User: An isoleucine lies exposed among the lysines on a strand of ribosomal protein uS8 from Buchnera aphidicola subsp. Cinara cedri. How does this nanobody meet it?

The target: MSMQDPIADMITCIRNGQFSNKIFVIVPFSRLKENIVKVLKFEGYIINYKIKKNNNKVLKIFLKYFNGKSVIENIKRISRPSLRRYCNKRNLPIVMNNLGIAIISTSRGVMTDRIAREKGLGGEIICYVD

The starting nanobody: EVQLAESGGGLVEPGGSLRLSCAASGRISSLNIMGWGRQAPGKQRELVATISSGGDIAYVDSVKGRFTISRDNAKNTVYLQMNSLKPEDTAVYYCNADGDDPTEDDDDSWGQGTQVTVSS

Computed backbone of the complex, before any changes:
């Protein structure tokens, strides 16, 4: 039995797309996925995203490269349906000595570890990005 | 809505160069990503190069190092400098534009296309 993890599927799609030097990847839409890619865009890890509704609602993600290398070096799913991972405001993760980010799902929305720390919020650790 | 007008296609020998241009008009204030796709006979159209309004550039592997995309935001014009052309580059080249609002529920815009033929 596989436990469905659409977020892990999106992360894998991004990773594989970057390895293959794709201009964009397409994933099935969800509000959580949109919120995650919004953070990636704001932090400069992707160029942009678009929601497309032609047949099924999908999320088109434009991958970002610098000097021929993907801007995202690593993206790792942390909390999974089989084992959820949480933090409080006092133990928010620090990724690559502040060179990367953690994406946190909080009561006030999906945000980086830095913004969560600034707002005094904990939550579920979705992924690390560096 | 956005209208896209391509120019610069033609017939060229292998190893030659062409420069494509595409002028955007209409509802251009919403544009973010512009680019070039191509459709070879019997194949699906695919994007080969893109440039954002902020200057972020991407190429597919088959054209990297040979093609250079550039953009004049003041003129809403995108260019594709194609060097070291190969017979495999023969295709109709289409200008492409996508809006800046990720929540817009419409397709991206494509131009009429310009033929590029690389013959030995």
């Amino acid at each position: 039995m596989s436990m469905q993890d659409p977020i892990a599927d999106m992360i894998t799609c991004i990773r594989n797309g970057q390895f293959s030097n794709k201009i964009f990847v397409i994933v099935p839409f969800s509000r959580l996925k949109e919120n995650i890619v919004k953070v990636l865009k704001f932090e400069g890890y992707i160029i942009n995203y678009k929601i497309k509704k032609n047949n099924n609602k999908v999320l088109k993600i434009f991958l970002k490269y610098f000097n021929g290398k993907s801007v995202i070096e690593n993206i790792k799913r942390i909390s999974r349906p089989s084992l959820r991972r949480y933090c409080n405001k006092r133990n928010l993760p620090i990724v690559m000595n502040n060179l990367g980010i953690a994406i946190i799902s909080t009561s006030r929305g999906v945000m980086t570890d830095r913004i969560a720390r600034e707002k005094g919020l904990g939550g579920e650790i979705i992924c690390y990005v560096d | 809505e956005v209208q896209l007008a391509e120019s610069g296609g033609g017939l060229v020998e292998p190893g030659g160069s062409l420069r494509l241009s595409c002028a955007a008009s209409g509802r251009i204030s919403s544009l973010n990503i512009m680019g070039w796709g191509r459709q070879a006979p019997g194949k699906q159209r695919e994007l080969v190069a893109t440039i954002s309004s902020g200057g972020d550039i991407a190429y597919v592997d088959s054209v990297k190092g040979r093609f250079t995309i550039s953009r004049d935001n003041a003129k809403n014009t995108v260019y594709l400098q194609m060097n070291s052309l190969k017979p495999e580059d023969t295709a109709v080249y289409y200008c492409n534009a996508d809006g800046d609002d990720p929540t817009e529920d419409d397709d991206d815009s494509w131009g009429q296309g310009t033929q590029v033929t690389v013959s030995s």

Advisor: With each chain numbered sequentially, the binder's CDR1 and CDR2 rest on that residue, target Ile47, while its acidic CDR3 runs along target Lys50 to Lys53. Every structure and effect here is computed, and none rests on a binding measurement.

User: Binder Ile33 in CDR1 contacts target Ile47 and Phe62, while Gly54 in CDR2 has no steady partner. What does Ile33Leu/Gly54Glu do?

Advisor: It is predicted to be neutral, so the starting design remains the template. Leu33 keeps only target Phe62, Glu54 finds no partner, and binder Asp56 loses its salt bridge to target Lys64. These losses apparently cost little.

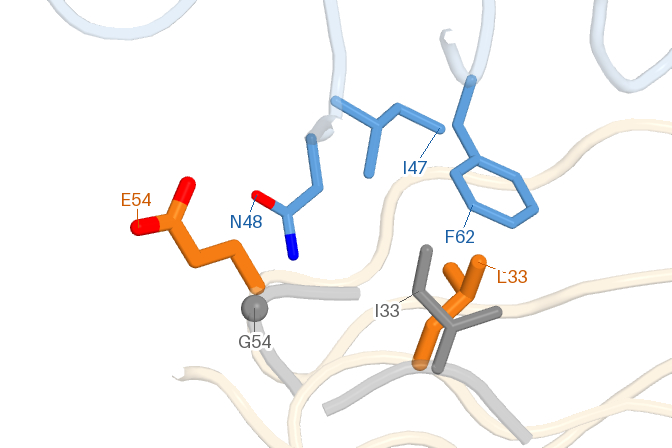
Ile33Leu/Gly54Glu near target Ile47, Asn48 and Phe62, with old side chains gray, new ones orange and target residues blue. In every panel, a dashed line is a polar contact in that particular model; the text follows the consensus of the predictions, so the two can differ.

User: What about Asn32Phe, where the CDR1 asparagine grazes target Asn48?

Advisor: This replacement is predicted to destabilize the complex. The variant has no reliable pose, so contacts cannot explain why.

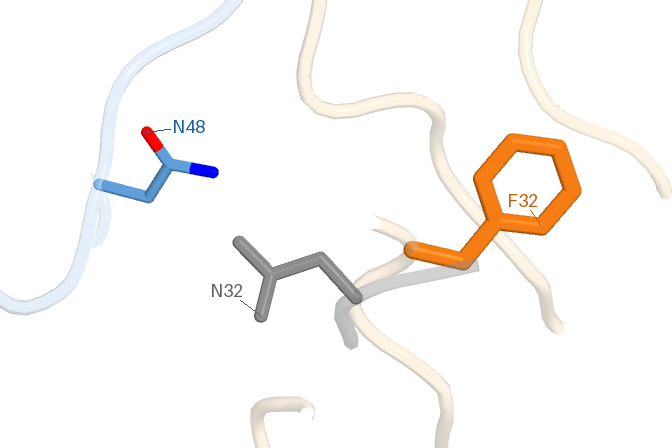
Asn32Phe beside target Asn48.

User: Binder Ile57 in CDR2 makes no lasting target contact. How does Ile57Thr fare?

Advisor: It is predicted to be deleterious, and the binder's placement becomes uncertain. An indirect effect on loop shape is possible.

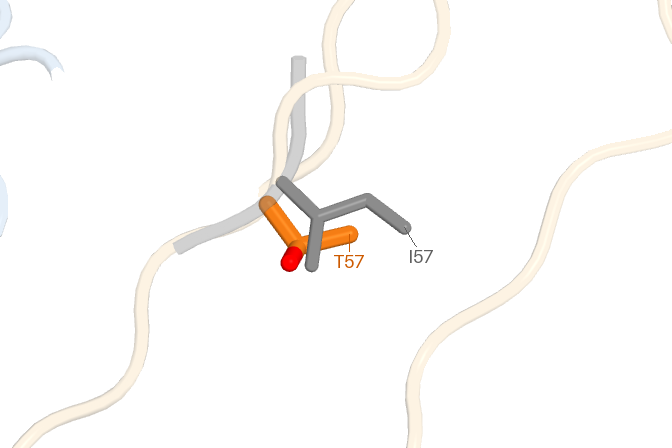
Ile57Thr, with no target residue near enough to draw.

User: In CDR3, Asp101 has a backbone hydrogen bond with target Lys50, and Asp108 a salt bridge with target Lys60. What of Asp101Val/Asp108Leu?

Advisor: The pair is predicted to destabilize the complex greatly, leaving no dependable pose. Removing negative charge opposite these lysines is a plausible cause, though neither replacement can be blamed individually.

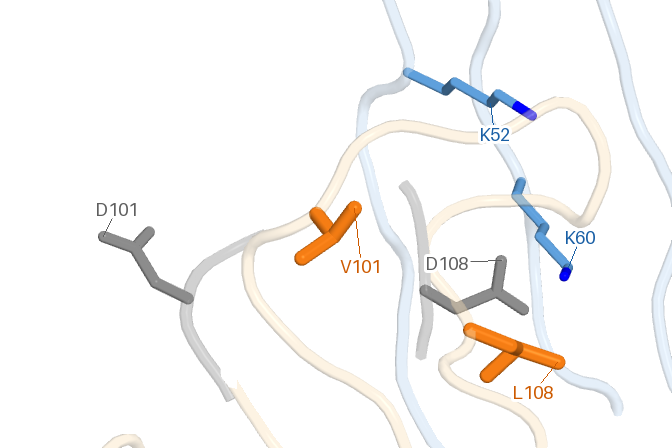
Asp101Val/Asp108Leu with target Lys52 and Lys60.

User: Pro102 in CDR3 lies against target Tyr49 and hydrogen-bonds to target Ile51, backbone to backbone. And Pro102Ser?

Advisor: The prediction is deleterious. Ser102 merely brushes target Ile51, and binder Asp98 loses its salt bridge to target Lys50. Proline's ring probably supplies both packing and the rigidity that aligns the backbone.

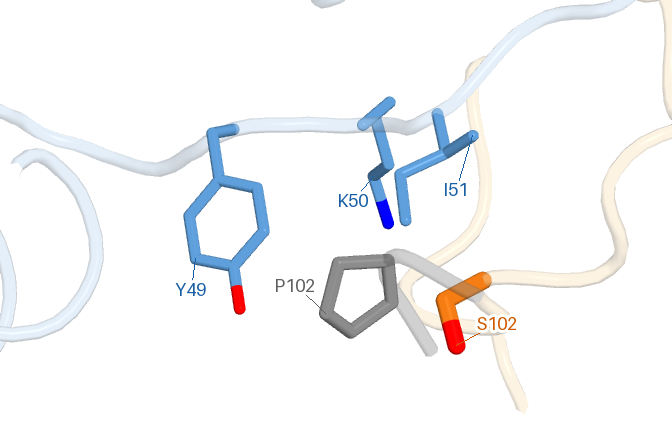
Pro102Ser beside target Tyr49, Lys50 and Ile51.

User: In CDR2, Ser53 has no steady partner, while Asp56 touches target Ile47 and pairs with target Lys64. What happens with Ser53Arg/Asp56Phe?

Advisor: This variant is predicted to stabilize the complex greatly and becomes the template. Arg53 makes no steady contact, but Phe56 nestles against target Ile47, Lys64 and Phe66. Binder Ser52 now reaches target Ile47, and binder Gly99 gains backbone hydrogen bonds with target Asn48 and Lys50. Binder Asp98 stops packing against target Lys50, and the Asp108 bridge to target Lys60 goes. Covering nonpolar surface may outweigh exposed salt bridges, although the replacements' contributions are not separated.

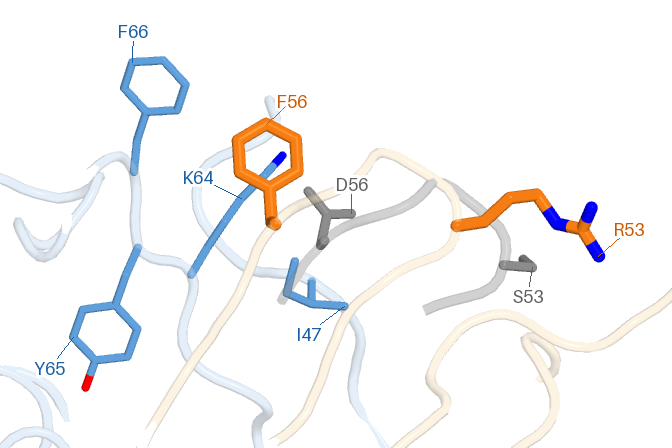
Ser53Arg/Asp56Phe with target Ile47, Lys64, Tyr65 and Phe66.

User: Then what does Phe56Ile do to that contact with target Ile47, Lys64 and Phe66?

Advisor: It is predicted to be strongly deleterious, with no trustworthy pose. Arg53 is still present, so the template depends on Phe56. A short, branched side chain probably cannot cover the same surface.

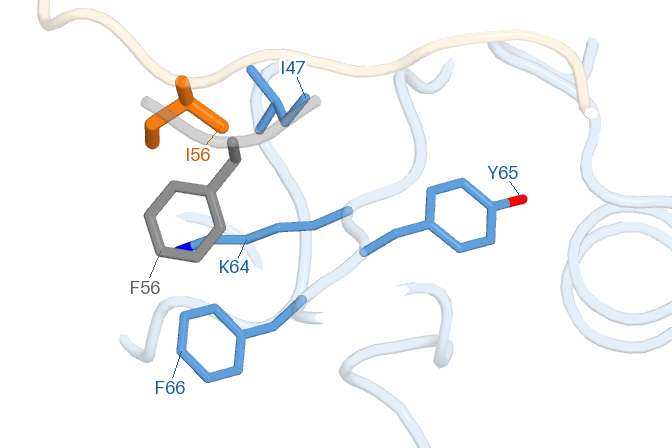
Phe56Ile near target Ile47, Lys64, Tyr65 and Phe66.

User: Binder Ile57 now skims target Tyr65, and Asp107 in CDR3 forms a salt bridge with target Lys50. What about Ile57Lys/Asp107Glu?

Advisor: The predicted effect is neutral, and the template stays. Lys57 still skims target Tyr65, Glu107 trades the bridge for a faint touch on target Lys52, and binder Asp105 loses its backbone hydrogen bond with that lysine. These contacts seem to have some leeway.

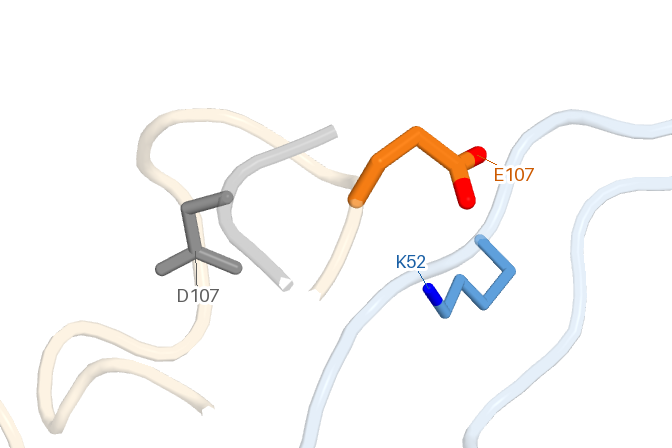
Asp107Glu near target Lys52, with the old binder laid onto the new pose.

User: How about Ile33Tyr/Pro102Ser, where the binder meets target Ile47 and Phe62, and target Tyr49 and Ile51, respectively?

Advisor: A large destabilization is predicted, and no convincing pose emerges. Pro102Ser is already unfavorable alone in the starting design. Tyrosine may add crowding, but its share is unknown.

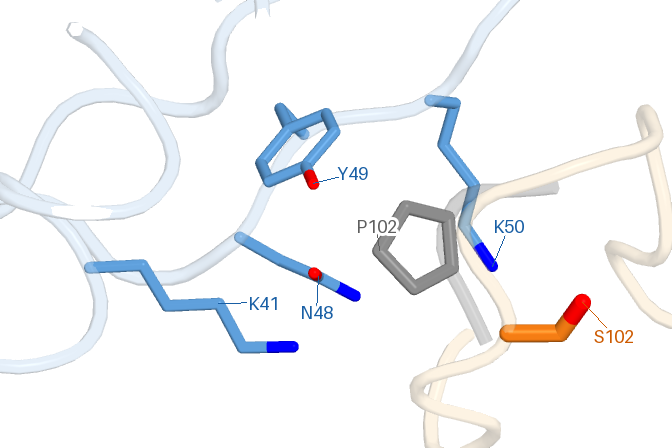
Pro102Ser with target Lys41, Asn48, Tyr49 and Lys50.

User: Binder Ser52 in CDR2 sits against target Ile47. What comes of Ser52Phe?

Advisor: It is predicted to be highly deleterious. The binder cannot be placed with confidence, perhaps because a ring overfills a space that suits serine.

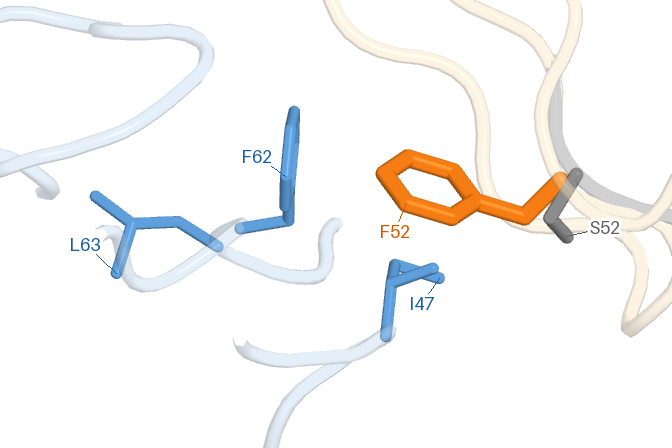
Ser52Phe near target Ile47, Phe62 and Leu63, with the variant laid onto the earlier design's pose.

User: Phe56Ile/Tyr59Ser alters the ring against target Ile47, Lys64 and Phe66, plus a CDR2 tyrosine that grazes target Asn21. What is the result?

Advisor: Together they are predicted to destabilize the complex severely, leaving its arrangement unresolved. Phe56Ile does that alone, so little can be inferred about binder Tyr59.

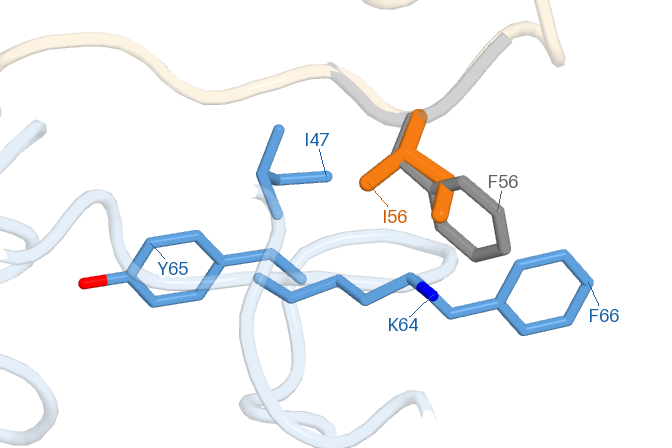
Phe56Ile near target Ile47, Lys64, Tyr65 and Phe66, with the variant laid onto the earlier design's pose.

User: And Phe56His, facing the same target Ile47, Lys64 and Phe66?

Advisor: It too is predicted to be strongly deleterious. His56 retains target Ile47 and Lys64 but misses Phe66. Binder Ser52 also leaves target Ile47, and binder Asp105 loses its hydrogen bond with target Lys52. The smaller, more polar ring seems a poor match for this patch.

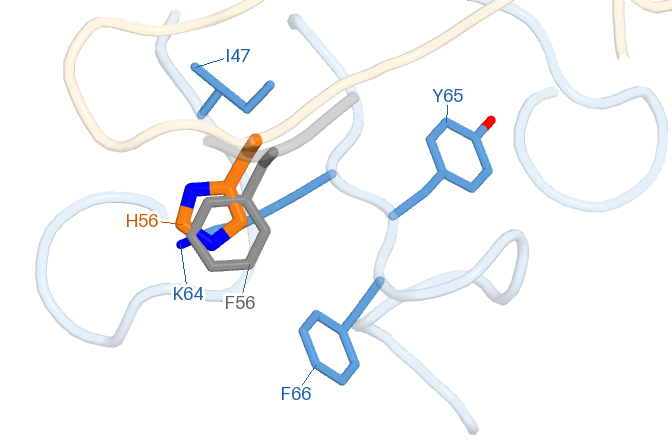
Phe56His with target Ile47, Lys64, Tyr65 and Phe66.

User: Binder Ala58 in CDR2 touches target Ile23 and Tyr65. What does Ala58Leu do?

Advisor: It is predicted to destabilize the complex sharply. No pose is reliable, and leucine may simply need more room than those neighbors allow.

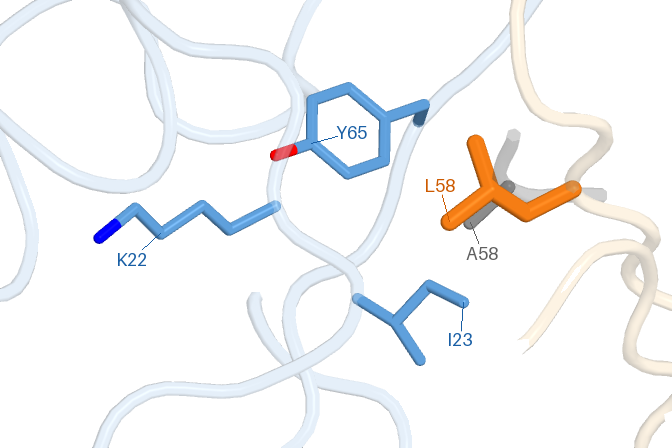
Ala58Leu near target Lys22, Ile23 and Tyr65.

User: In the current template, binder Asn32 lightly touches target Ile47 and Asn48. How does Asn32Phe fare here?

Advisor: Here it is predicted to be beneficial, and the variant becomes the template. Phe32 presses against both residues. The binder's framework Lys64 gains a hydrogen bond to the backbone of target Gly68, while binder Asp100 loses a salt bridge with target Lys41. Since the same replacement is unfavorable in the starting design, Ser53Arg/Asp56Phe may seat the binder so that this ring can fit.

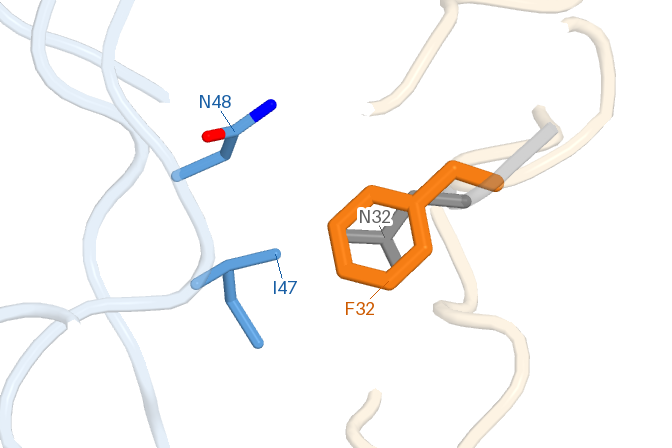
Asn32Phe beside target Ile47 and Asn48.

User: Binder Pro102 still meets target Tyr49 and Ile51, and Asp107 pairs with target Lys50. What about Pro102Tyr/Asp107Glu?

Advisor: The variant is predicted to be very deleterious and lacks a credible pose. Asp107Glu is tolerated alongside Ile57Lys, so losing proline is the likelier cause, though this pair cannot prove it.

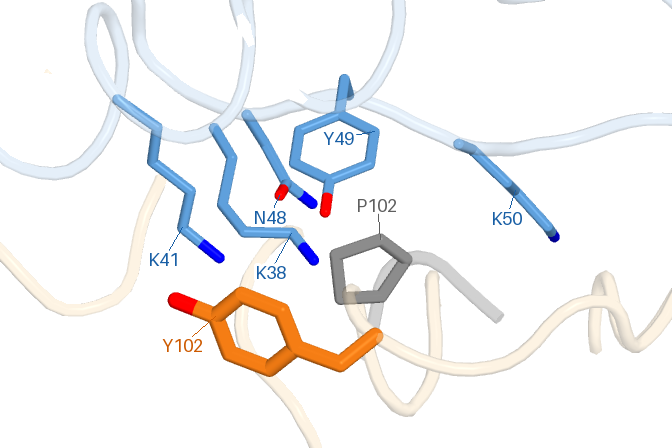
Pro102Tyr with target Lys38, Lys41, Asn48, Tyr49 and Lys50.

User: What does Phe56Met do where the ring meets target Ile47, Lys64 and Phe66?

Advisor: It is predicted to destabilize the complex greatly, with no settled placement. Methionine is nonpolar but flexible, so this position probably needs a broad, rigid face as well.

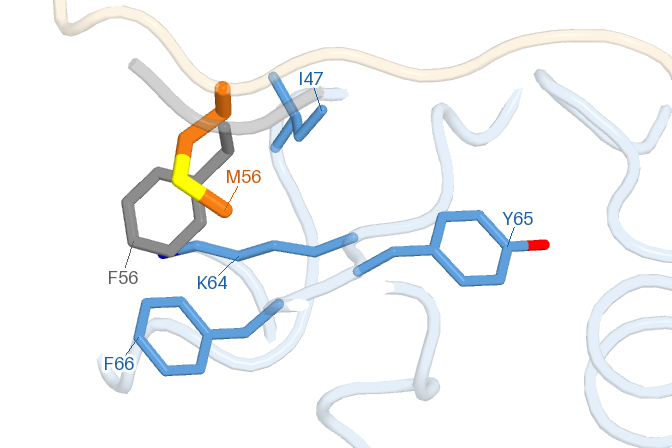
Phe56Met near target Ile47, Lys64, Tyr65 and Phe66.

User: Which design is best overall?

Advisor: The one carrying Asn32Phe/Ser53Arg/Asp56Phe. Its modelled interface is confident, and it is predicted to be far more favorable than the start.

Its sequence: EVQLAESGGGLVEPGGSLRLSCAASGRISSLFIMGWGRQAPGKQRELVATISRGGFIAYVDSVKGRFTISRDNAKNTVYLQMNSLKPEDTAVYYCNADGDDPTEDDDDSWGQGTQVTVSS

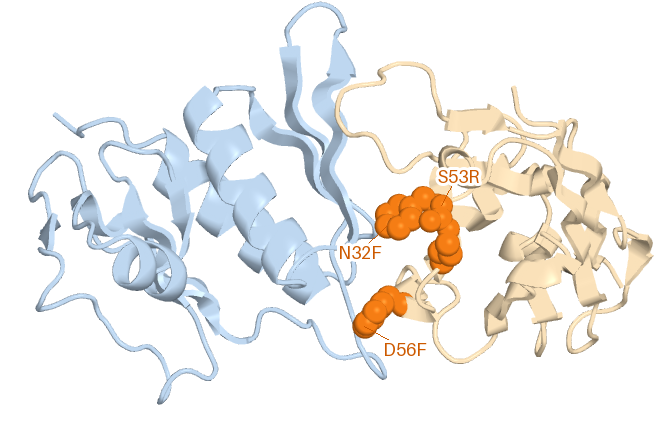
The whole final complex, with the target pale blue, the binder pale orange and side chains that differ from the start as orange spheres.

User: So what does this target want from a binder?

Advisor: The predictions favor nonpolar cover around target Ile47. Phenylalanine at binder position 56 matters most clearly, reaching target Lys64 and Phe66 too, and isoleucine, histidine and methionine cannot stand in for it. Phe32 helps once Arg53 and Phe56 are present. Binder Ile33 adds packing against target Phe62, with leucine apparently tolerated.

Along the target strand from Asn48 to Lys52, the predictions favor backbone hydrogen bonds, proline at binder position 102, and an acidic CDR3 facing the lysines, although individual salt bridges can shift. They favor keeping binder Ser52 and Ala58 small, and avoiding bulk at those positions, loss of the proline, or joint replacement of Asp101 and Asp108 by nonpolar residues.